The target is a DUF3782 domain-containing protein from Candidatus Marsarchaeota.

Target sequence: MIDRLNHLQQTVDNLVEEVKALREGQEKLIAEQQKMNKAIRDIGTTLERLTLSLEEEAAEVVAYHIRSKLGISVQFSRIFVDSKEVDLYASEDDFWVIVEIATRLGVKLIEEVDEKVNLIKRLRPELVRKRLIKAVYTIVPLKDAIEEAKNKGVWVLTWKEELTPLIVRPTNS

Starting binder sequence: PSKAEIKASLREIADEFQDFLNYLQDLEKESKDAGPEFRESVRAAQEITITTIETLSALALSL

Here is the predicted structure of the unmutated complex.
């Protein structure tokens, strides 16, 4: 009993030292980042374009994978259904594709994908096709969201990799 | 260095912070018996790490 408390305390002490070292590394990276920002100061005027850049990147990355895996070319657009935004929508042949974009991927966004799919089916049935691809594109994937995406057949992508598999589902299953 | 080289370096650094974030999340899960001050510190470290990844990625996208 006392030995378990001593082991926990020892682990905590070791962790505190590791976190301090990593925080020092983060501070060094921030300082280096500031030097880089000074060197690229002219690019900083494009900060408002970051949101558009993420959407453009997501569209290109997702379209590339769809072409590679399915042999079809899709063009994404933003759409609105009942004043709710769907970040990227595309349809081609029997497929329709919904992509939601987030800087951080939490479980709530995974749940919202199905809500938007159902909203489209109800209010914009002309946009529905026979086979559905549900996807999210993110910068910071959190582990619990990745597991939820696997459970719900949601394709998770980042700039460099696919974190869950592409699953094409019949729209009414 | 070129814009492309700077962008790649920022993304590599962000990947290192993603690995650290994964470690912090595992630590939180394995430390359920630790006191509330420790658990709060781990969550704070997670938030700092997430913000750092977001900042580095935003810089990379601006290039």

All structures and binding effects here are computed, not measured, and may be mistaken.

## Trial 1: Position 15

Problem: The starting design, our first baseline, has no reliable placement on the target. What does glycine in place of the binder's Asp15 do?

Solution: Predicted binding is about the same, so the baseline stays. Gly15 makes no consistent target contact and has no side chain to offer.

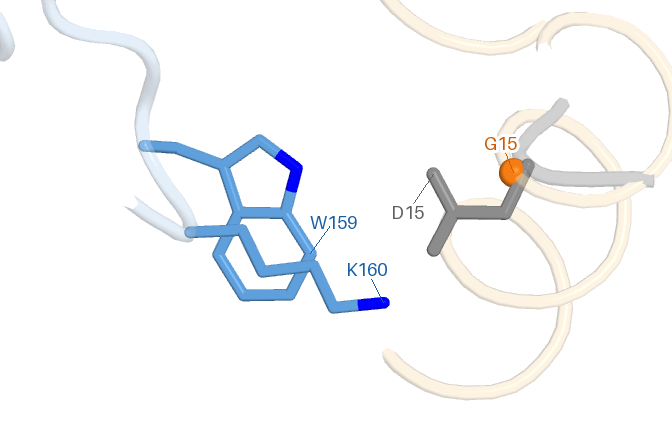
Glycine in place of Asp15 near target Trp159 and Lys160, with the old side chain gray, the new residue orange and the target blue. Here and below, any dashes link polar atoms that lie close in one sampled model; the text goes by what most predictions agree on, which may be fewer bonds.

## Trial 2: Position 22

Problem: Asn22, on the binder's first helix, has no dependable contacts to go by. How does phenylalanine fare in its place?

Solution: It comes out ahead in the prediction and enters the baseline. Phe22 rests against the target's Pro141, Lys143 and Ile146. Covering their nonpolar carbons probably gives the binder an anchor.

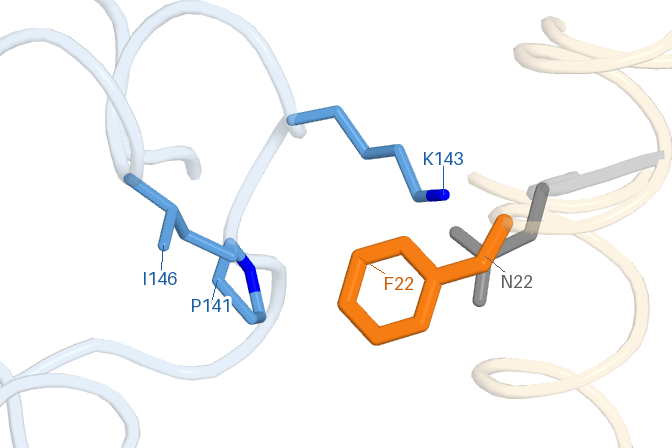
Phenylalanine in place of Asn22, with target Pro141, Lys143 and Ile146.

## Trial 3: Position 18

Problem: The binder's Gln18 touches the target's Pro141 and hydrogen-bonds to its backbone. What follows from phenylalanine in place of Gln18?

Solution: Predicted binding is far weaker, and the swap is dropped. The binder loses its reliable placement, perhaps because a rigid ring fits poorly here and cannot supply the hydrogen bond.

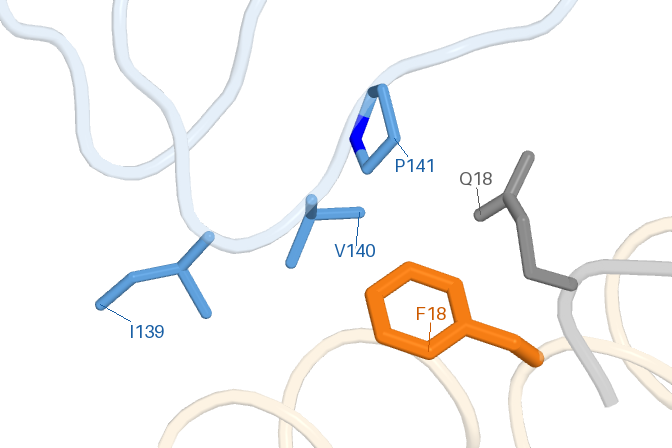
Phenylalanine in place of Gln18, with target Ile139, Val140 and Pro141.

## Trial 4: Position 50

Problem: Ile50, on the binder's second helix, lies against the target's Arg104 and Val140. What happens with threonine in its place?

Solution: The swap is expected to reduce affinity and is not kept. Thr50 touches the same residues, but being smaller and more polar, it probably covers them less well.

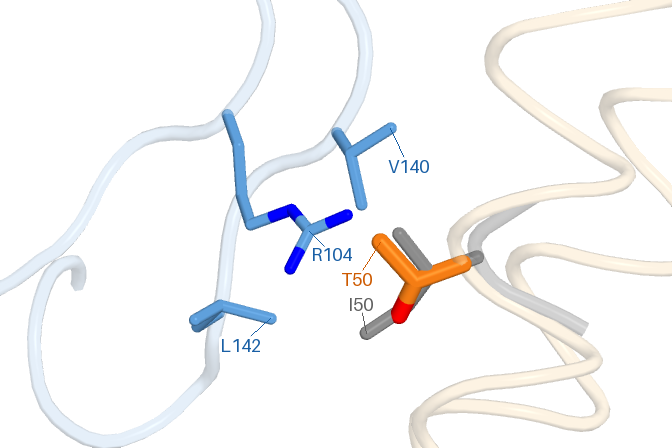
Threonine in place of Ile50, with target Arg104, Val140 and Leu142.

## Trial 5: Position 61

Problem: Near the end of the second helix, the binder's Leu61 touches the target's Ser53 and Leu54. How does phenylalanine in its place compare?

Solution: The prediction is about level, and Leu61 stays. The ring also reaches the target's Leu50 and Glu57, while binder Glu12 gains contact with target Trp159 and a salt bridge to Lys160. These additions bring no clear benefit.

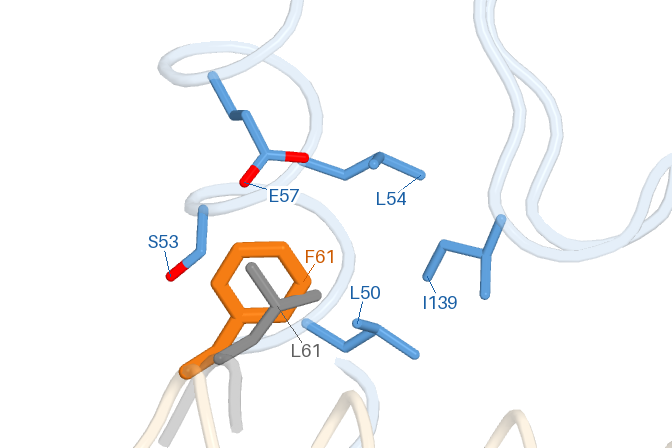
Phenylalanine in place of Leu61, with target Leu50, Ser53, Leu54 and Glu57.

## Trial 6: Position 61

Problem: What about valine in place of Leu61, against the same target Ser53 and Leu54?

Solution: This design comes out behind in the prediction and is set aside. Val61 reaches only Ser53, the binder shifts, and its Glu54 loses contact with target Thr103. Valine is probably too short for this site.

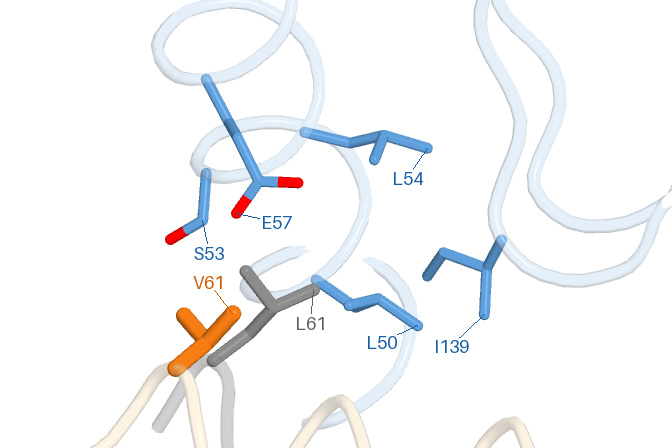
Valine in place of Leu61, with target Ser53 and Leu54.

## Trial 7: Position 26

Problem: Asp26, on the binder's first helix, forms a salt bridge with the target's Lys143. What does asparagine do in its place?

Solution: Predicted binding is weaker, so Asp26 remains. Asn26 still touches Lys143 and hydrogen-bonds to it. Since the two side chains are similar in shape, the lost negative charge is the likely cause.

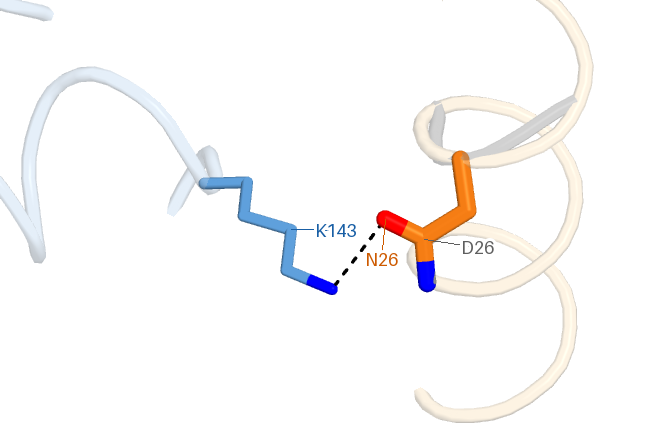
Asparagine in place of Asp26 beside target Lys143, with the old binder laid onto the new pose.

## Trial 8: Position 53

Problem: The binder's Ile53 sits against the target's Val140. How does methionine in place of Ile53 fare?

Solution: Expected affinity hardly changes, and the baseline stands. Met53 keeps the Val140 contact, suggesting that either nonpolar side chain serves. Binder Glu12 picks up target Trp159 and Lys160, and binder Gln18 moves its hydrogen bond from target Pro141 to Glu161.

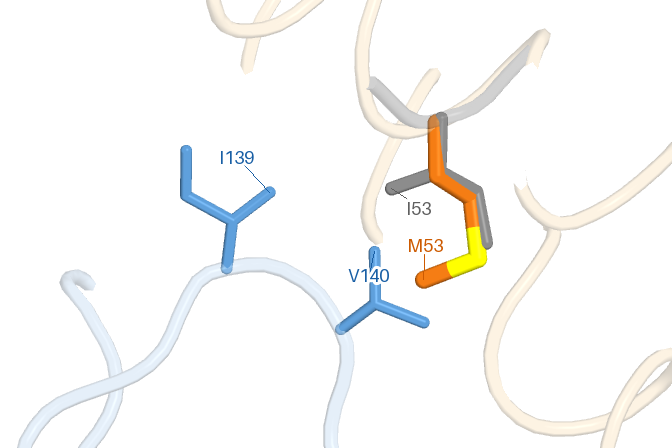
Methionine in place of Ile53, with target Ile139 and Val140.

## Trial 9: Position 11

Problem: Arg11, on the binder's first helix, forms a salt bridge with the target's Glu57 and lies against Trp159. What is the effect of lysine in its place?

Solution: The design falls far behind in the prediction and is discarded. It has no dependable placement, so positive charge alone seems insufficient. Arginine's longer reach and flat tip may let it engage both partners.

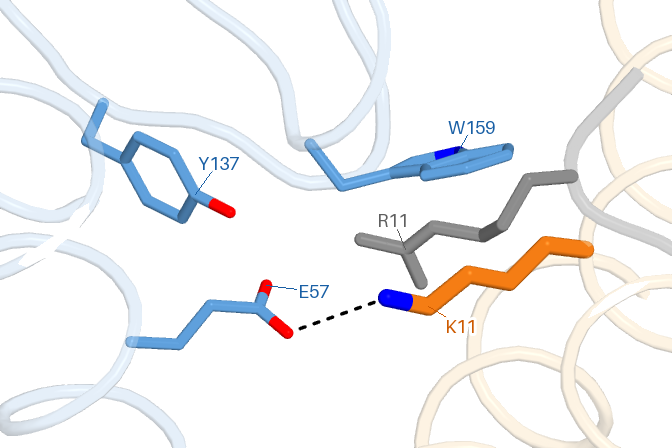
Lysine in place of Arg11, with target Glu57, Tyr137 and Trp159.

## Trial 10: Position 11

Problem: How does phenylalanine in place of Arg11 fare with the target's Glu57 and Trp159?

Solution: Predicted binding is much weaker, and Arg11 stays. The binder's position becomes uncertain. A ring could in principle stack on tryptophan, but it cannot form the salt bridge.

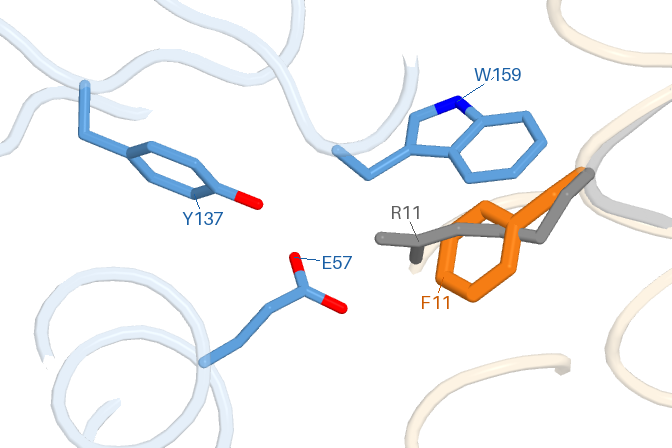
Phenylalanine in place of Arg11, laid onto the earlier pose, with target Glu57, Tyr137 and Trp159.

## Trial 11: Positions 18, 21 and 22

Problem: Binder Gln18 bonds to target Pro141, Leu21 grazes Val140 and Leu142, and Phe22 covers Pro141, Lys143 and Ile146. What comes of methionine in place of Gln18, phenylalanine in place of Leu21 and asparagine in place of Phe22?

Solution: Together they are expected to reduce affinity, and none is kept. Met18 touches target Val140, Phe21 touches Leu142, and Asn22 reaches only Lys143. Binder Leu61 gains target Glu57, while Gln25 stops packing against Lys143. Losing the ring at 22 plausibly contributes, given trial 2, but the effects cannot be separated.

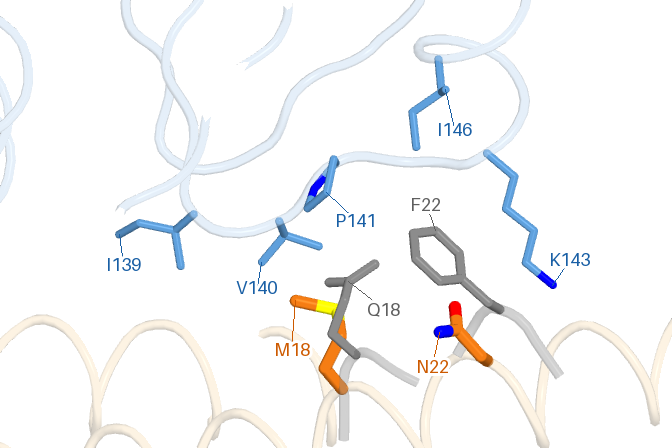
Methionine in place of Gln18 and asparagine in place of Phe22, with target Val140, Pro141, Lys143 and Ile146.

## Trial 12: Positions 22, 47 and 58

Problem: Binder Phe22 covers the target's Pro141 patch, Glu47 forms a salt bridge with Arg104, and Ala58 touches Leu50. What about histidine in place of Phe22, aspartate in place of Glu47 and glutamine in place of Ala58?

Solution: This combination comes out far behind in the prediction and is dropped. No reliable placement remains. A more polar ring, a shorter acid or extra bulk at 58 could each be responsible.

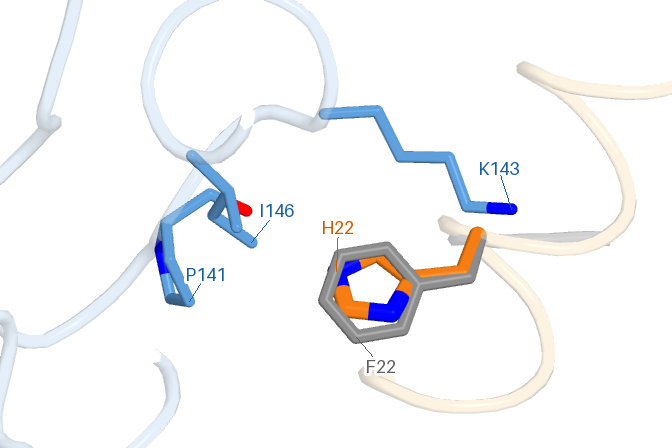
Histidine in place of Phe22, laid onto the earlier pose, with target Pro141, Lys143 and Ile146.

## Trial 13: Position 11

Problem: What does isoleucine do in place of Arg11, the partner of target Glu57 and Trp159?

Solution: It is expected to reduce affinity sharply and is rejected. As with lysine and phenylalanine, the binder has no settled position. The site appears to need arginine's combination of charge, length and shape.

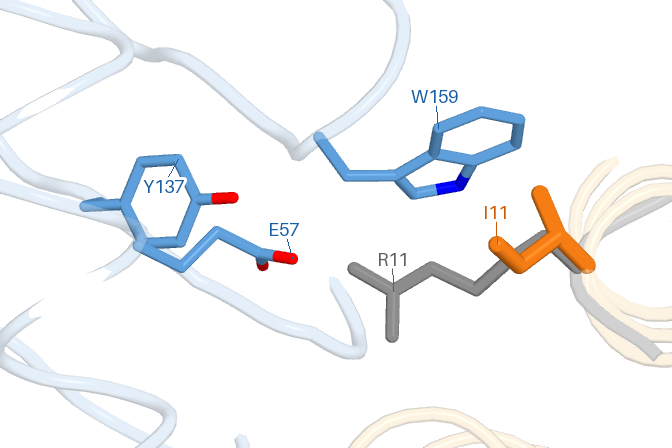
Isoleucine in place of Arg11, laid onto the earlier pose, with target Glu57, Tyr137 and Trp159.

## Trial 14: Positions 22, 25 and 47

Problem: Binder Phe22 and Gln25 both touch target Lys143, with Gln25 hydrogen-bonding to its backbone, and Glu47 pairs with Arg104. What happens with tyrosine in place of Phe22, aspartate in place of Gln25 and glycine in place of Glu47?

Solution: Predicted binding is far weaker, so the baseline holds. The placement becomes unreliable. Glycine cannot form the salt bridge and aspartate lacks glutamine's hydrogen-bond donor, but no single swap can be blamed.

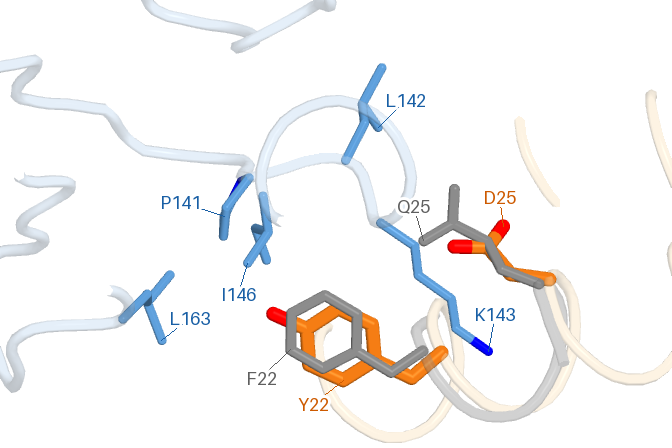
Tyrosine in place of Phe22 and aspartate in place of Gln25, with target Pro141, Leu142, Lys143 and Ile146.

## Trial 15: Position 50

Problem: The binder's Ile50 touches target Arg104 and Val140. How does tryptophan in its place compare?

Solution: It comes out behind in the prediction, and Ile50 stays. Trp50 touches Arg104 and Leu142 but leaves Val140. Binder Glu47 loses its salt bridge to Arg104, and Glu54 stops packing against that arginine. With threonine also behind, the site seems to suit a medium-sized nonpolar residue.

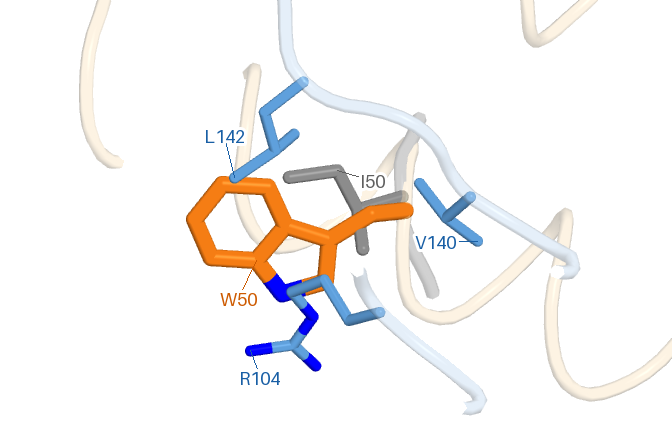
Tryptophan in place of Ile50, with target Arg104, Val140 and Leu142.

## Trial 16: Position 54

Problem: The binder's Glu54 touches target Thr103 and forms a salt bridge with Arg104. What does glutamine do in its place?

Solution: Predicted binding is essentially unchanged, as is the baseline. Gln54 hydrogen-bonds to Thr103 and the binder shifts, bringing its Gln25 against target Leu142 and its Leu61 against Glu57. This salt bridge appears replaceable.

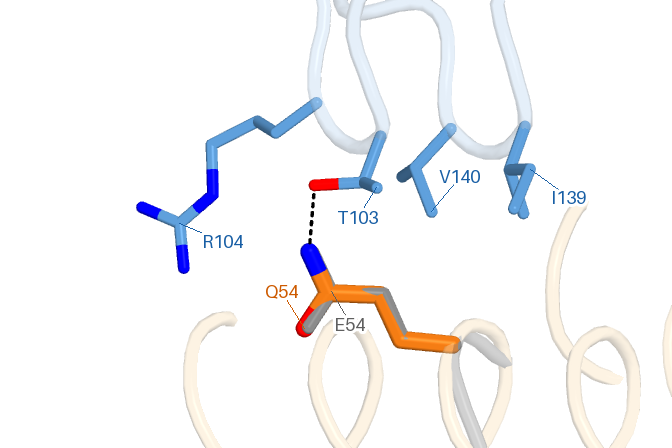
Glutamine in place of Glu54 near target Thr103 and Arg104, with the old binder laid onto the new pose.

## Trial 17: Position 15

Problem: In the baseline, Asp15 on the first helix forms a salt bridge with target Lys160 and sits near the like-charged Glu161. What follows from tyrosine in place of Asp15?

Solution: The swap is expected to enhance affinity and joins the baseline. Tyr15 lies against both residues and hydrogen-bonds to Glu161, probably relieving repulsion while adding packing. Binder Glu12 now pairs with Lys160, and Gln18 bonds to Glu161 instead of the Pro141 backbone. Binder Ala58 loses contact with target Leu50.

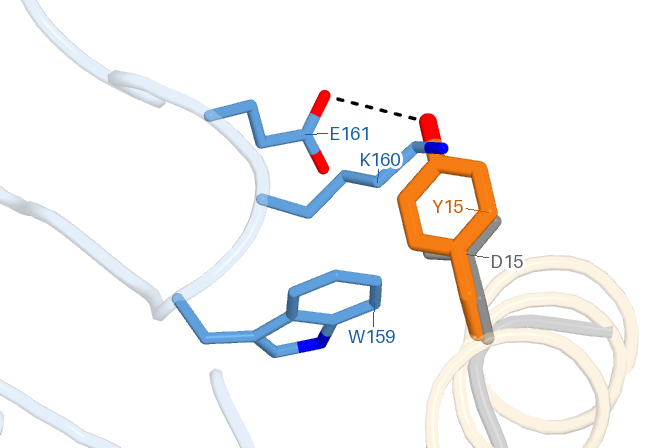
Tyrosine in place of Asp15, with target Trp159, Lys160 and Glu161.

## Trial 18: Positions 54, 55 and 61

Problem: Binder Glu54 contacts target Thr103 and Arg104, Thr55 has no consistent partner, and Leu61 touches Ser53 and Leu54. What about isoleucine in place of Glu54, valine in place of Thr55 and tyrosine in place of Leu61?

Solution: Predicted binding is stronger, and all three enter the baseline. Ile54 trades the salt bridge for packing against target Thr103 and Val140, while Val55 still has no consistent partner. Tyr61 touches target Leu50, Ser53 and Glu57, hydrogen-bonding to the last. Phenylalanine here was neutral, so the hydroxyl may help, but no swap can be credited alone.

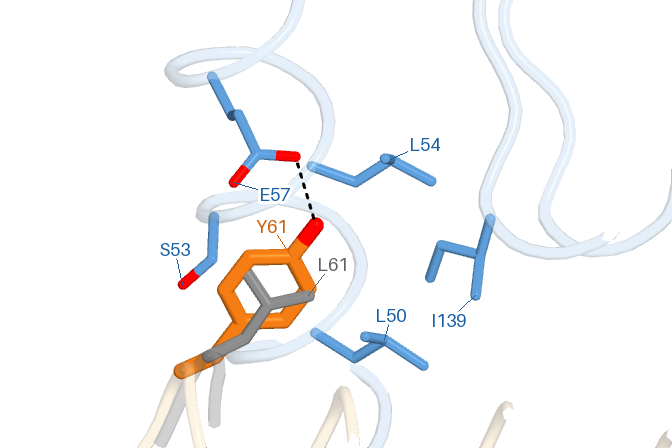
Tyrosine in place of Leu61, with target Leu50, Ser53, Leu54 and Glu57.

## Trial 19: Positions 26, 50 and 61

Problem: Binder Asp26 pairs with target Lys143, Ile50 touches Arg104 and Val140, and Tyr61 bonds to Glu57. What comes of asparagine in place of Asp26, methionine in place of Ile50 and phenylalanine in place of Tyr61?

Solution: The design comes out far behind in the prediction and is not kept. The binder shifts, and none of the new residues holds a consistent contact. Binder Gln18 loses its bond to target Glu161, Phe22 its contact with Lys143, and Gln25 its bond to the Lys143 backbone. Asn26 was unfavorable alone, but the other swaps' shares are unknown.

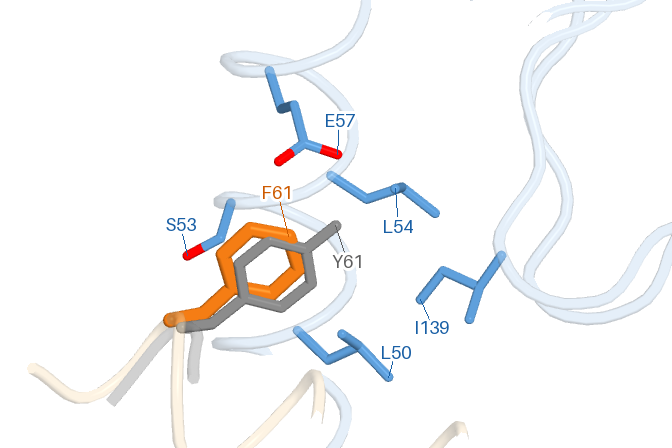
Phenylalanine in place of Tyr61, with target Leu50, Ser53, Leu54 and Glu57.

## What the target wants

The best design is that of trial 18, carrying Tyr15, Phe22, Ile54, Val55 and Tyr61. Its predicted binding is far stronger than at the start, and its interface is confidently modelled.

Final binder sequence: PSKAEIKASLREIAYEFQDFLFYLQDLEKESKDAGPEFRESVRAAQEITITTIIVLSALAYSL

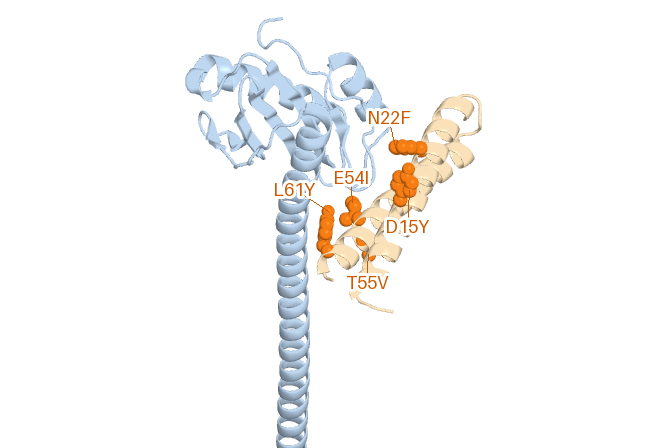
The final complex, with the target pale blue, the binder pale orange and the changed side chains as orange spheres.

On the binder's first helix, the predictions favor arginine at 11 for target Glu57 and Trp159, tyrosine at 15 for Lys160 and Glu161, phenylalanine at 22 for Pro141, Lys143 and Ile146, and an acid at 26 for Lys143. Binder Glu12, Gln18 and Gln25 add polar links to target Lys160, Glu161 and the Lys143 backbone, respectively.

On the second helix, they favor medium-sized nonpolar side chains at 50 and 53 around target Val140. Isoleucine at 54 joins that cluster and tyrosine at 61 bonds to target Glu57, though these were favored only as part of a group. Binder Glu47 pairs with target Arg104, and binder Ser57 touches target Ile139.

The predictions argue against replacing the binder's Arg11, even with lysine, or neutralizing its Asp26. They also disfavor phenylalanine at 18, threonine or tryptophan at 50, and a side chain as short as valine at 61.